This thread is about a bacterial peroxiredoxin (the chain shown may be one domain of it) and a nanobody docked against it.

Target sequence: MKKTLGIYVTSDRHLEQLMLLCKAARKKDVAVKVFFTHEGTRLCTDLQLKELAGMVDVALCKVGFESLKLDESESVLDSKAYSSQSWHAEMIYDCDRYLTF

Starting nanobody, numbered straight along the chain rather than by an antibody scheme: QVQLVESGGGSVQAGGSLRLSCAASGNTGGVLLMGWFRQGPGKEREGVASIMIRYGDTDYTDSVKGRFTISQDNAKNTIYLQMNSLKPEDTAMYFCLGLFREGVVEGAEEFHRYWGRGTQVTVSS

All structures and outcomes below were computed, and nobody has checked any of them at the bench.

### Mutant 1: D57G/L99Y

The template here was the starting nanobody. D57, in CDR2, hydrogen-bonded to the target's H38 and packed against it. L99, in CDR3, sat against target residues Y8 and Y98. The replacements removed the side chain at 57 and put a larger, more polar aromatic at 99.

Computed binding went down by a large margin, so the template stayed as it was. The model could not place either new residue reliably against the target, which leaves no new contacts to read. Losing the polar group at 57 and crowding a leucine-sized site at 99 may both have hurt, but this mutant can't separate them.

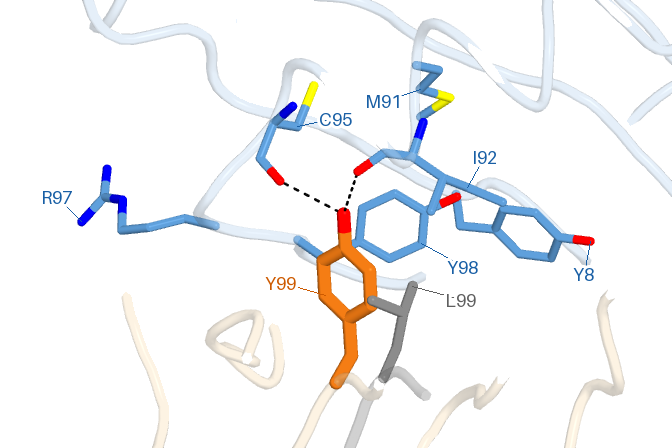
Close-up of L99Y, with the old leucine in gray, the new tyrosine in orange and target residues including Y8, I92 and Y98 in blue. Here and below, any dashes link polar atoms that lie close in one sampled model; the text goes by what most predictions agree on, which may be fewer bonds.

### Mutant 2: L33N/L99W

L33, in CDR1, rested on the target's I92. L99 was again the CDR3 leucine against Y8 and Y98. One replacement swapped a greasy side chain for a polar amide, and the other brought in the largest aromatic.

The modelled interaction got much weaker, and the template was kept. Still, neither newcomer was idle. N33 stayed on I92 and hydrogen-bonded to target Y98. W99 hydrogen-bonded to the backbone of I92 and packed on I92, C95, R97 and Y98, but it no longer touched Y8. Around them, the nanobody's R113 lost its hydrogen bond to the I92 backbone, and A108 came off target L99. The likely reason is that tryptophan was too big for the leucine's place and disturbed its neighbours.

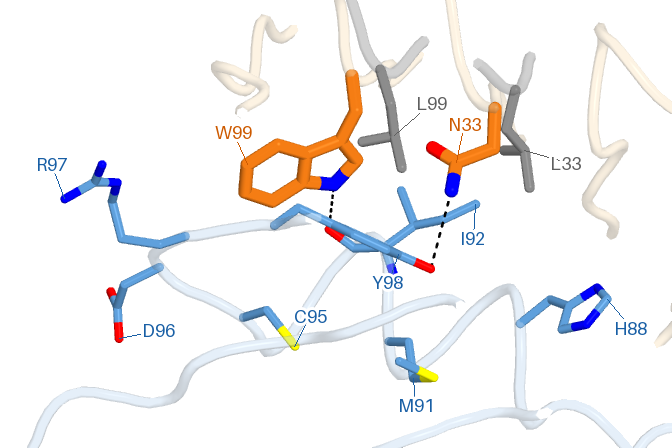
Close-up of L99W and L33N, with target residues including H88, I92, C95, R97 and Y98.

### Mutant 3: Y55W/L97E

Y55, in CDR2, packed on the target's T10 and H38. L97, early in CDR3, packed on I92. Here tyrosine became a bulkier aromatic and leucine became a negatively charged glutamate.

This one ranked far worse than the template, which was retained. The contact list hardly explains it: W55 still packed on T10 and H38, and E97 still touched I92. A plausible reading is that a charged group is a poor partner for isoleucine even when the two stay in contact, though the tryptophan's share is unknown.

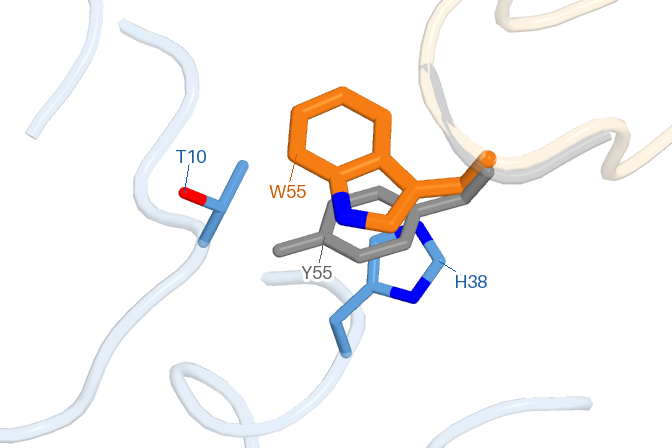
Close-up of Y55W, with target residues T10 and H38.

### Mutant 4: L32Y/R113M

L32, in CDR1, packed on the target's Y8. R113, near the end of CDR3, was much busier: its side chain hydrogen-bonded to the backbone of I92, Y93 and C95, and also to Y98. Tyrosine replaced the first and uncharged methionine the second.

The mutant was expected to reduce affinity severely, and the template did not change. Neither new side chain was placed with any confidence, so there were no replacement contacts to weigh. Methionine's side chain cannot donate hydrogen bonds as arginine's does, which probably mattered, but L32Y can't be cleared of blame.

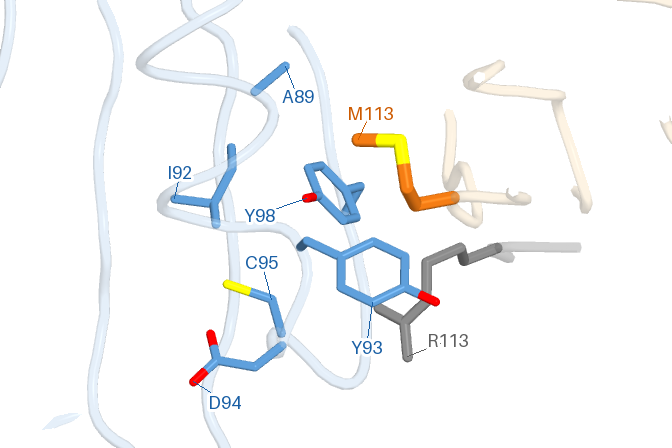
Close-up of R113M, with target residues A89, I92, Y93, D94, C95 and Y98.

### Mutant 5: D59Y/L97A

D59, in CDR2, hydrogen-bonded to the target's H88 and packed on Q85. L97 was the CDR3 residue on I92. The mutant exchanged a small acid for a large aromatic at 59 and trimmed 97 to alanine.

Computed binding dropped, plainly but not drastically, and the template carried on unchanged. Y59 gained surface, packing on C61, Q85 and H88, but the hydrogen bond to H88 was gone. A97 had no lasting contact with the target, while R113 additionally packed on Y98. Alanine is probably too short to cover I92, and the wider contact at 59 did not make up the difference.

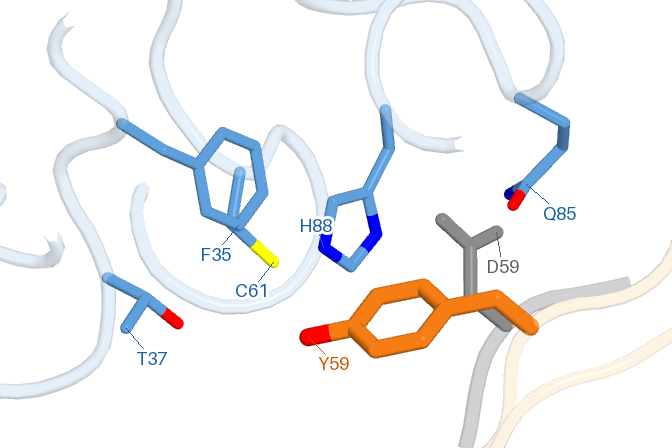
Close-up of D59Y, with target residues F35, T37, C61, Q85 and H88.

### Mutant 6: A108L/R113M

A108, in CDR3, packed on the target's L99 and F101. R113 was the arginine with hydrogen bonds to the backbone of I92, Y93 and C95 and to Y98. Both replacements increased the greasy character of CDR3.

The result ranked far below the template, which was kept. L108 held the same two neighbours as the alanine. M113 packed on I92 and Y98 but made none of the arginine's hydrogen bonds. Elsewhere, L33 lost I92 and D57 lost H38, while framework residue W115 picked up I92. The simplest inference is that packing by methionine did not repay the lost polar contacts.

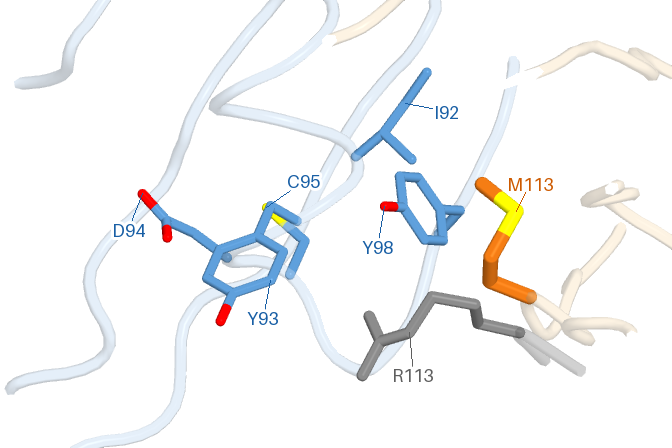
Close-up of R113M, with target residues I92, Y93, D94, C95 and Y98.

### Mutant 7: Y55D/D57T

Both sites are in CDR2 and both met the target's H38. Y55 packed on it and on T10, while D57 packed on it and hydrogen-bonded to it. The mutant moved the acid to 55 and put a small threonine at 57.

The modelled interaction got weaker, and the template held its place. D55 took over the hydrogen bond and packing at H38, but nothing at 55 reached T10 any more. T57 only grazed V63. R113 also came to pack on I92. So the acid could be relocated, but the aromatic surface was lost, and that is the likely cost.

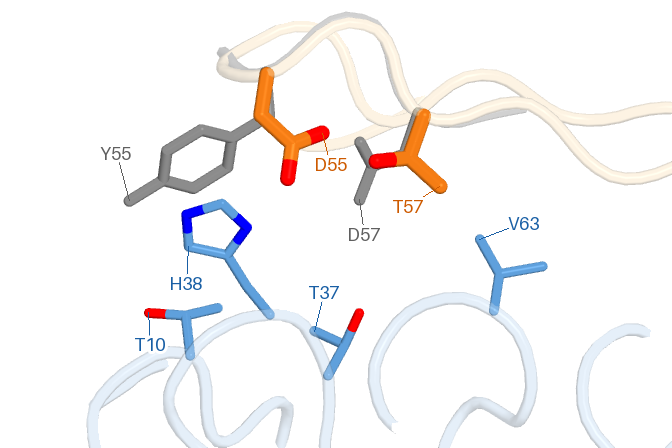
Close-up of Y55D and D57T, with target residues T10, T37, H38 and V63.

### Mutant 8: L33A/F111M

L33 in CDR1 covered I92. F111, in CDR3, paired backbone to backbone with the target's Y98 and packed on Y98 and T100. The replacements were a much smaller side chain at 33 and a flexible, non-aromatic one at 111.

The mutant ranked worse, so neither edit was adopted. M111 reproduced all of the phenylalanine's contacts, whereas A33 made only faint contact with H88 and I92. S50 gained a hydrogen bond to H88, and the backbone of G47 gained one to E90. Against that, D57 let go of H38 and R113 lost its bond to the I92 backbone. Alanine was probably too small to fill the leucine's space.

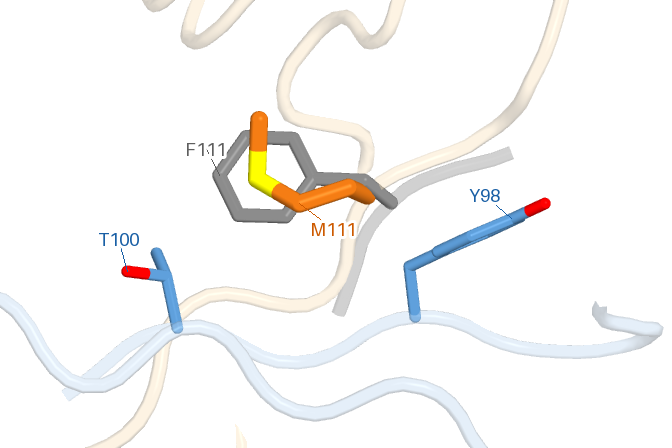
Close-up of F111M, with target residues Y98 and T100.

### Mutant 9: D57S/L99Y

D57 held H38 through a hydrogen bond and packing, and L99 lay against Y8 and Y98. Serine kept a small polar group at 57, and tyrosine went in at 99.

Computed binding fell sharply, leaving the template in force. As with D57G/L99Y, the model gave no trustworthy placement for either residue. Tyrosine at 99 was common to both, so its size and polarity are a reasonable suspect, but D57 was shortened both times too.

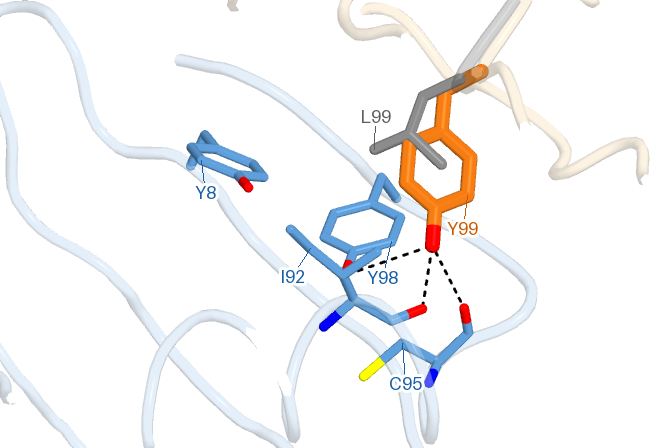
Close-up of L99Y, with target residues Y8, I92, C95 and Y98.

### Mutant 10: Y55S/D57H

Once more the two CDR2 residues at H38: Y55, which also packed on T10, and D57, which also hydrogen-bonded. Serine replaced the tyrosine and histidine the aspartate.

This was expected to reduce affinity, and the template remained. S55 made a hydrogen bond to H38 but no packing contact. H57 left H38 and packed on V63 instead. A small serine cannot cover what a tyrosine does, which is the likeliest weakness.

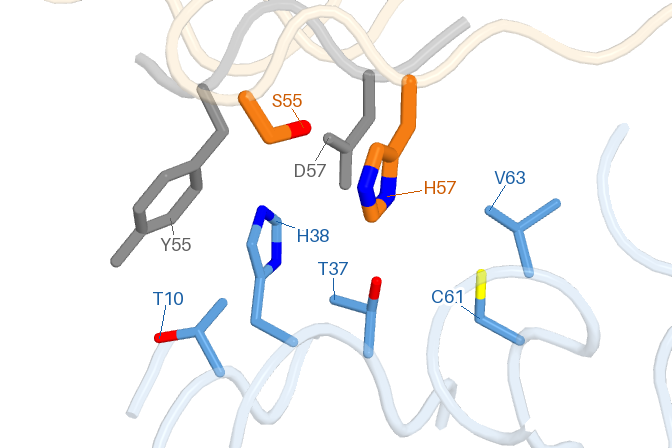
Close-up of D57H and Y55S, with target residues T10, T37, H38, C61 and V63.

### Mutant 11: E109H/R113L

E109, in CDR3, met the target through its backbone, paired with the backbone of T100. R113 was the hydrogen-bonding arginine beside I92, Y93, C95 and Y98. Histidine and leucine took their places.

The mutant ranked far worse, and the template was left alone. No dependable position was found for either new residue. Leucine at 113 has no polar group to offer, a likely problem; what histidine did at 109 can't be told.

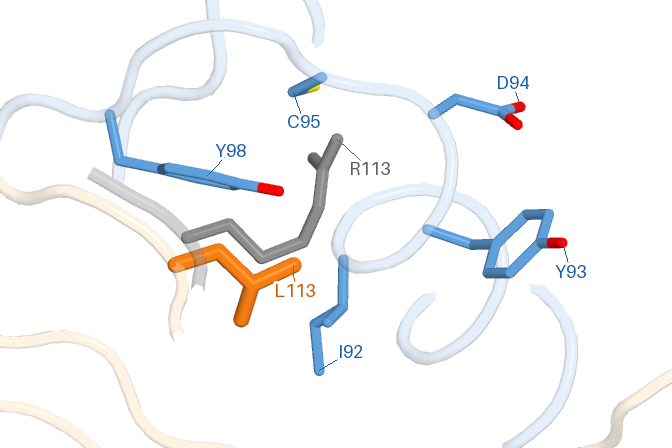
Close-up of R113L, with target residues I92, Y93, D94, C95 and Y98.

### Mutant 12: D57Y/E106M

D57 was the CDR2 aspartate bonded to and packed on H38. E106, in CDR3, had no stable contact with the target. Tyrosine replaced the first and methionine the second.

Computed binding went up, and D57Y/E106M became the new template. Y57 kept both the hydrogen bond and the packing at H38 and spread onto V63 and G64. M106 merely brushed Q17. Tyrosine combines a polar hydroxyl with a broad aromatic face, which probably suits this patch, though the methionine's contribution wasn't isolated.

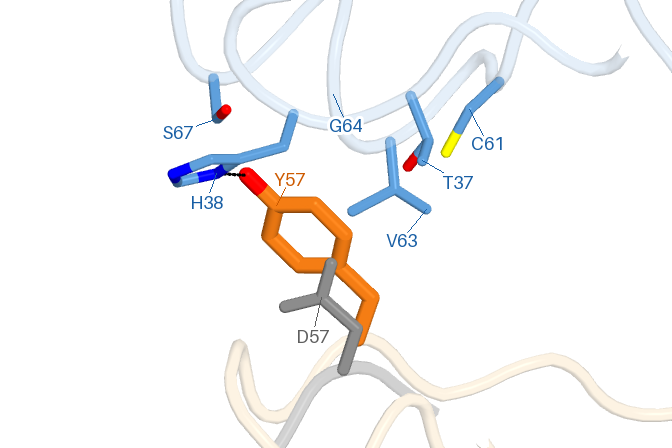
Close-up of D57Y, with target residues T37, H38, C61, V63, G64 and S67.

### Mutant 13: Y55T/L99M

In the new template, Y55 hydrogen-bonded to T10 and packed on T10 and H38. L99 still packed on Y8 and Y98. Threonine and methionine were the replacements.

The modelled interaction weakened, so the template stood. T55 kept H38 but lost T10 entirely. M99 held Y8 and Y98 and added I92. M52 in CDR2 also came away from T37. Since methionine lost nothing visible, the smaller side chain at 55 is the likelier cause, but that is only an inference.

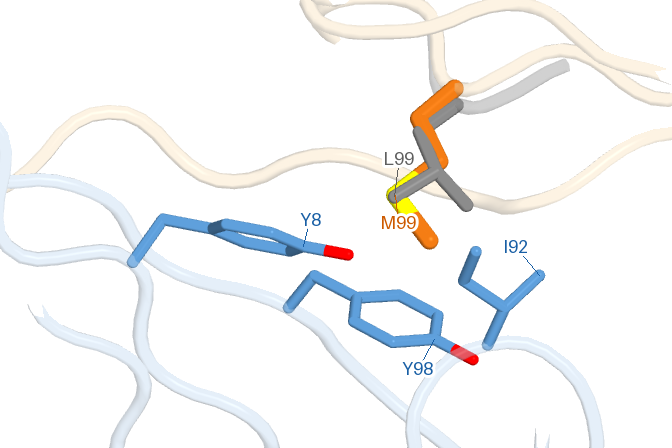
Close-up of L99M, with target residues Y8, I92 and Y98.

### Mutant 14: L97V/F111L

L97 packed on I92. F111 paired with Y98 through the backbone and, in this template, packed on T100. Both replacements were smaller, and both stayed greasy.

The mutant ranked better and was taken forward as the template, on top of D57Y/E106M. V97 remained on I92. L111 kept the backbone pairing and packed on Y8, Y98, L99 and T100. L33 also reached Y8 and R113 packed on Y98, while L32 lost T100 and M52 lost T37. A compact aliphatic side chain at 111 probably nestles better among these residues, but the two edits weren't tested apart.

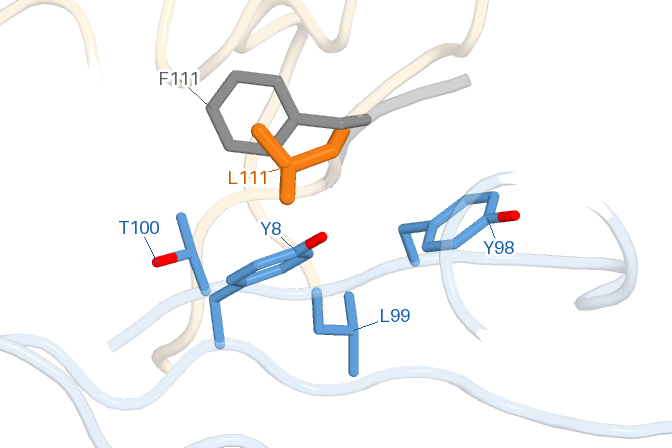
Close-up of F111L, with target residues Y8, Y98, L99 and T100.

### Mutant 15: Y55M/R101D

Y55 now packed on H38 alone. R101, in CDR3, had only a passing contact with T100. Methionine took the first site, and the second had its charge reversed.

Computed binding went down, and the template was not updated. M55 still packed on H38, D101 touched nothing consistently, and L111 lost its contact with target L99. These changes are too small to explain the drop; the loss of an aromatic ring beside H38 is one possibility.

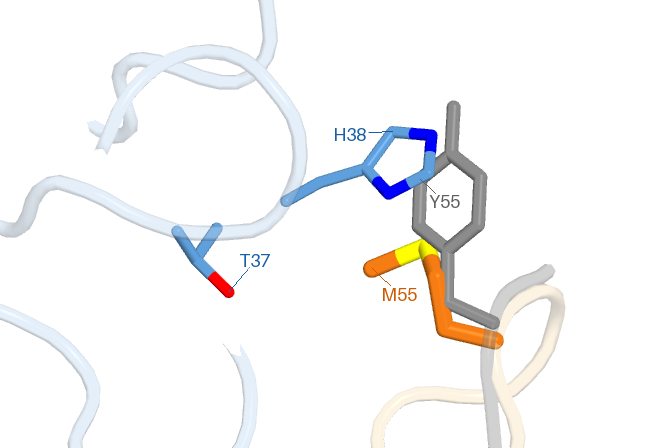
Close-up of Y55M, with target residues T37 and H38.

### Mutant 16: M106E/A108V

M106 had settled against the target's L21, and A108 packed on L99 and F101. The mutant restored the original glutamate at 106 and enlarged 108 slightly.

It ranked level with the template, which was therefore kept. E106 only skimmed Q17, V108 held both of the alanine's neighbours, and L33 lost Y8. Either both sites are tolerant, or a small loss at one offset a small gain at the other.

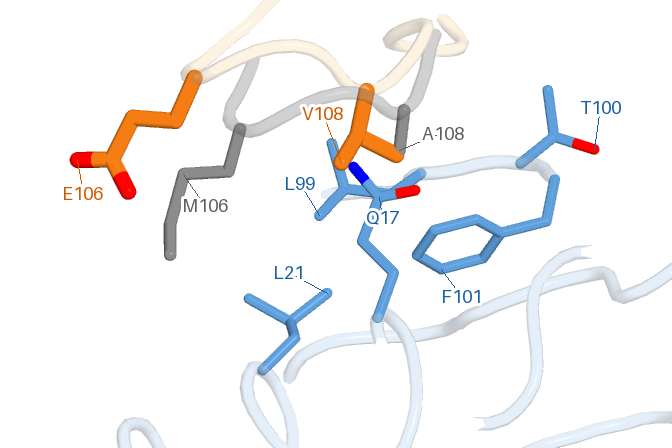
Close-up of A108V and M106E, with target residues Q17, L21, L99, T100 and F101.

### Mutant 17: S50A/L111Y

S50, in CDR2, lightly touched H88 and I92. L111 packed on Y8, Y98, L99 and T100 and paired with Y98 through its backbone. Alanine and tyrosine replaced them.

The predicted interaction became far weaker, and the template was unchanged. A50 packed on H88. Y111 kept the backbone pairing but packed only on T100. L33 also lost Y8, Y57 lost a hydrogen bond to S67, and R113 lost the one to the Y93 backbone. Tyrosine is probably too bulky for the leucine's place.

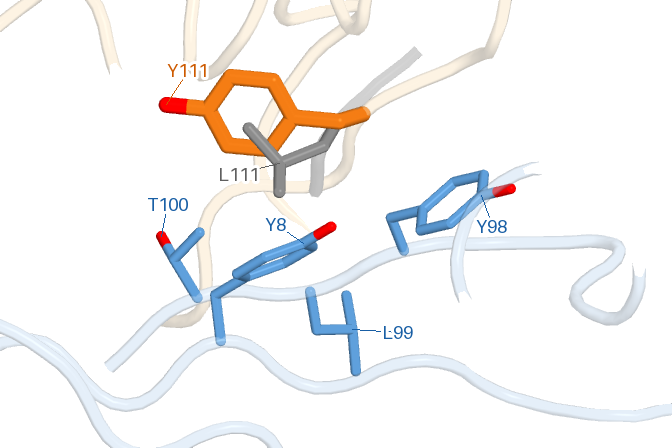
Close-up of L111Y, with target residues Y8, Y98, L99 and T100.

### The best design

The overall best was the template from mutant 14, carrying D57Y, L97V, E106M and F111L. It ranked far better than the starting nanobody, and its predicted interface was modelled with confidence.

Final sequence: QVQLVESGGGSVQAGGSLRLSCAASGNTGGVLLMGWFRQGPGKEREGVASIMIRYGYTDYTDSVKGRFTISQDNAKNTIYLQMNSLKPEDTAMYFCVGLFREGVVMGAEELHRYWGRGTQVTVSS

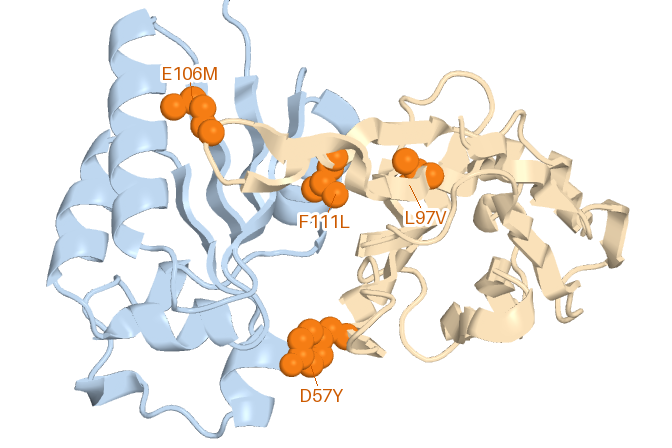
The whole final complex, with the target in pale blue, the nanobody in pale orange and the side chains that differ from the start shown as orange spheres.

### What this target wants from a binder

Every mutant carried two edits, so these are leanings in the predictions, not proofs.

The predictions favor an arginine at 113, where it can hydrogen-bond to the target's backbone around I92 to C95 and to Y98. Methionine and leucine there always came with a large predicted loss.

Around I92, Y8 and Y98, they favor fitted aliphatic side chains: leucine at 33 and 99, valine or leucine at 97, leucine at 111. Avoid polar or undersized residues at 33, charge or alanine at 97, and bulky aromatics at 99. At 111, tyrosine fared badly; phenylalanine was workable, but leucine was in the better design.

Near H38, V63 and G64, tyrosine at 57 looks best, pairing a hydrogen bond with broad packing. Glycine, serine, threonine and histidine all appeared in weaker mutants. Keep tyrosine at 55 as well, since neither smaller residues, methionine nor tryptophan came with a gain. Aspartate at 59, bonded to H88, is also worth keeping, though only one alternative was tried.

Along the target's Y98 to T100 strand, preserve the backbone pairing made by 109 and 111. The salt bridge from E110 to R97 was never tested, so leave it in place. Positions 106 and 108 seem the freest, and are sensible places to vary for other reasons.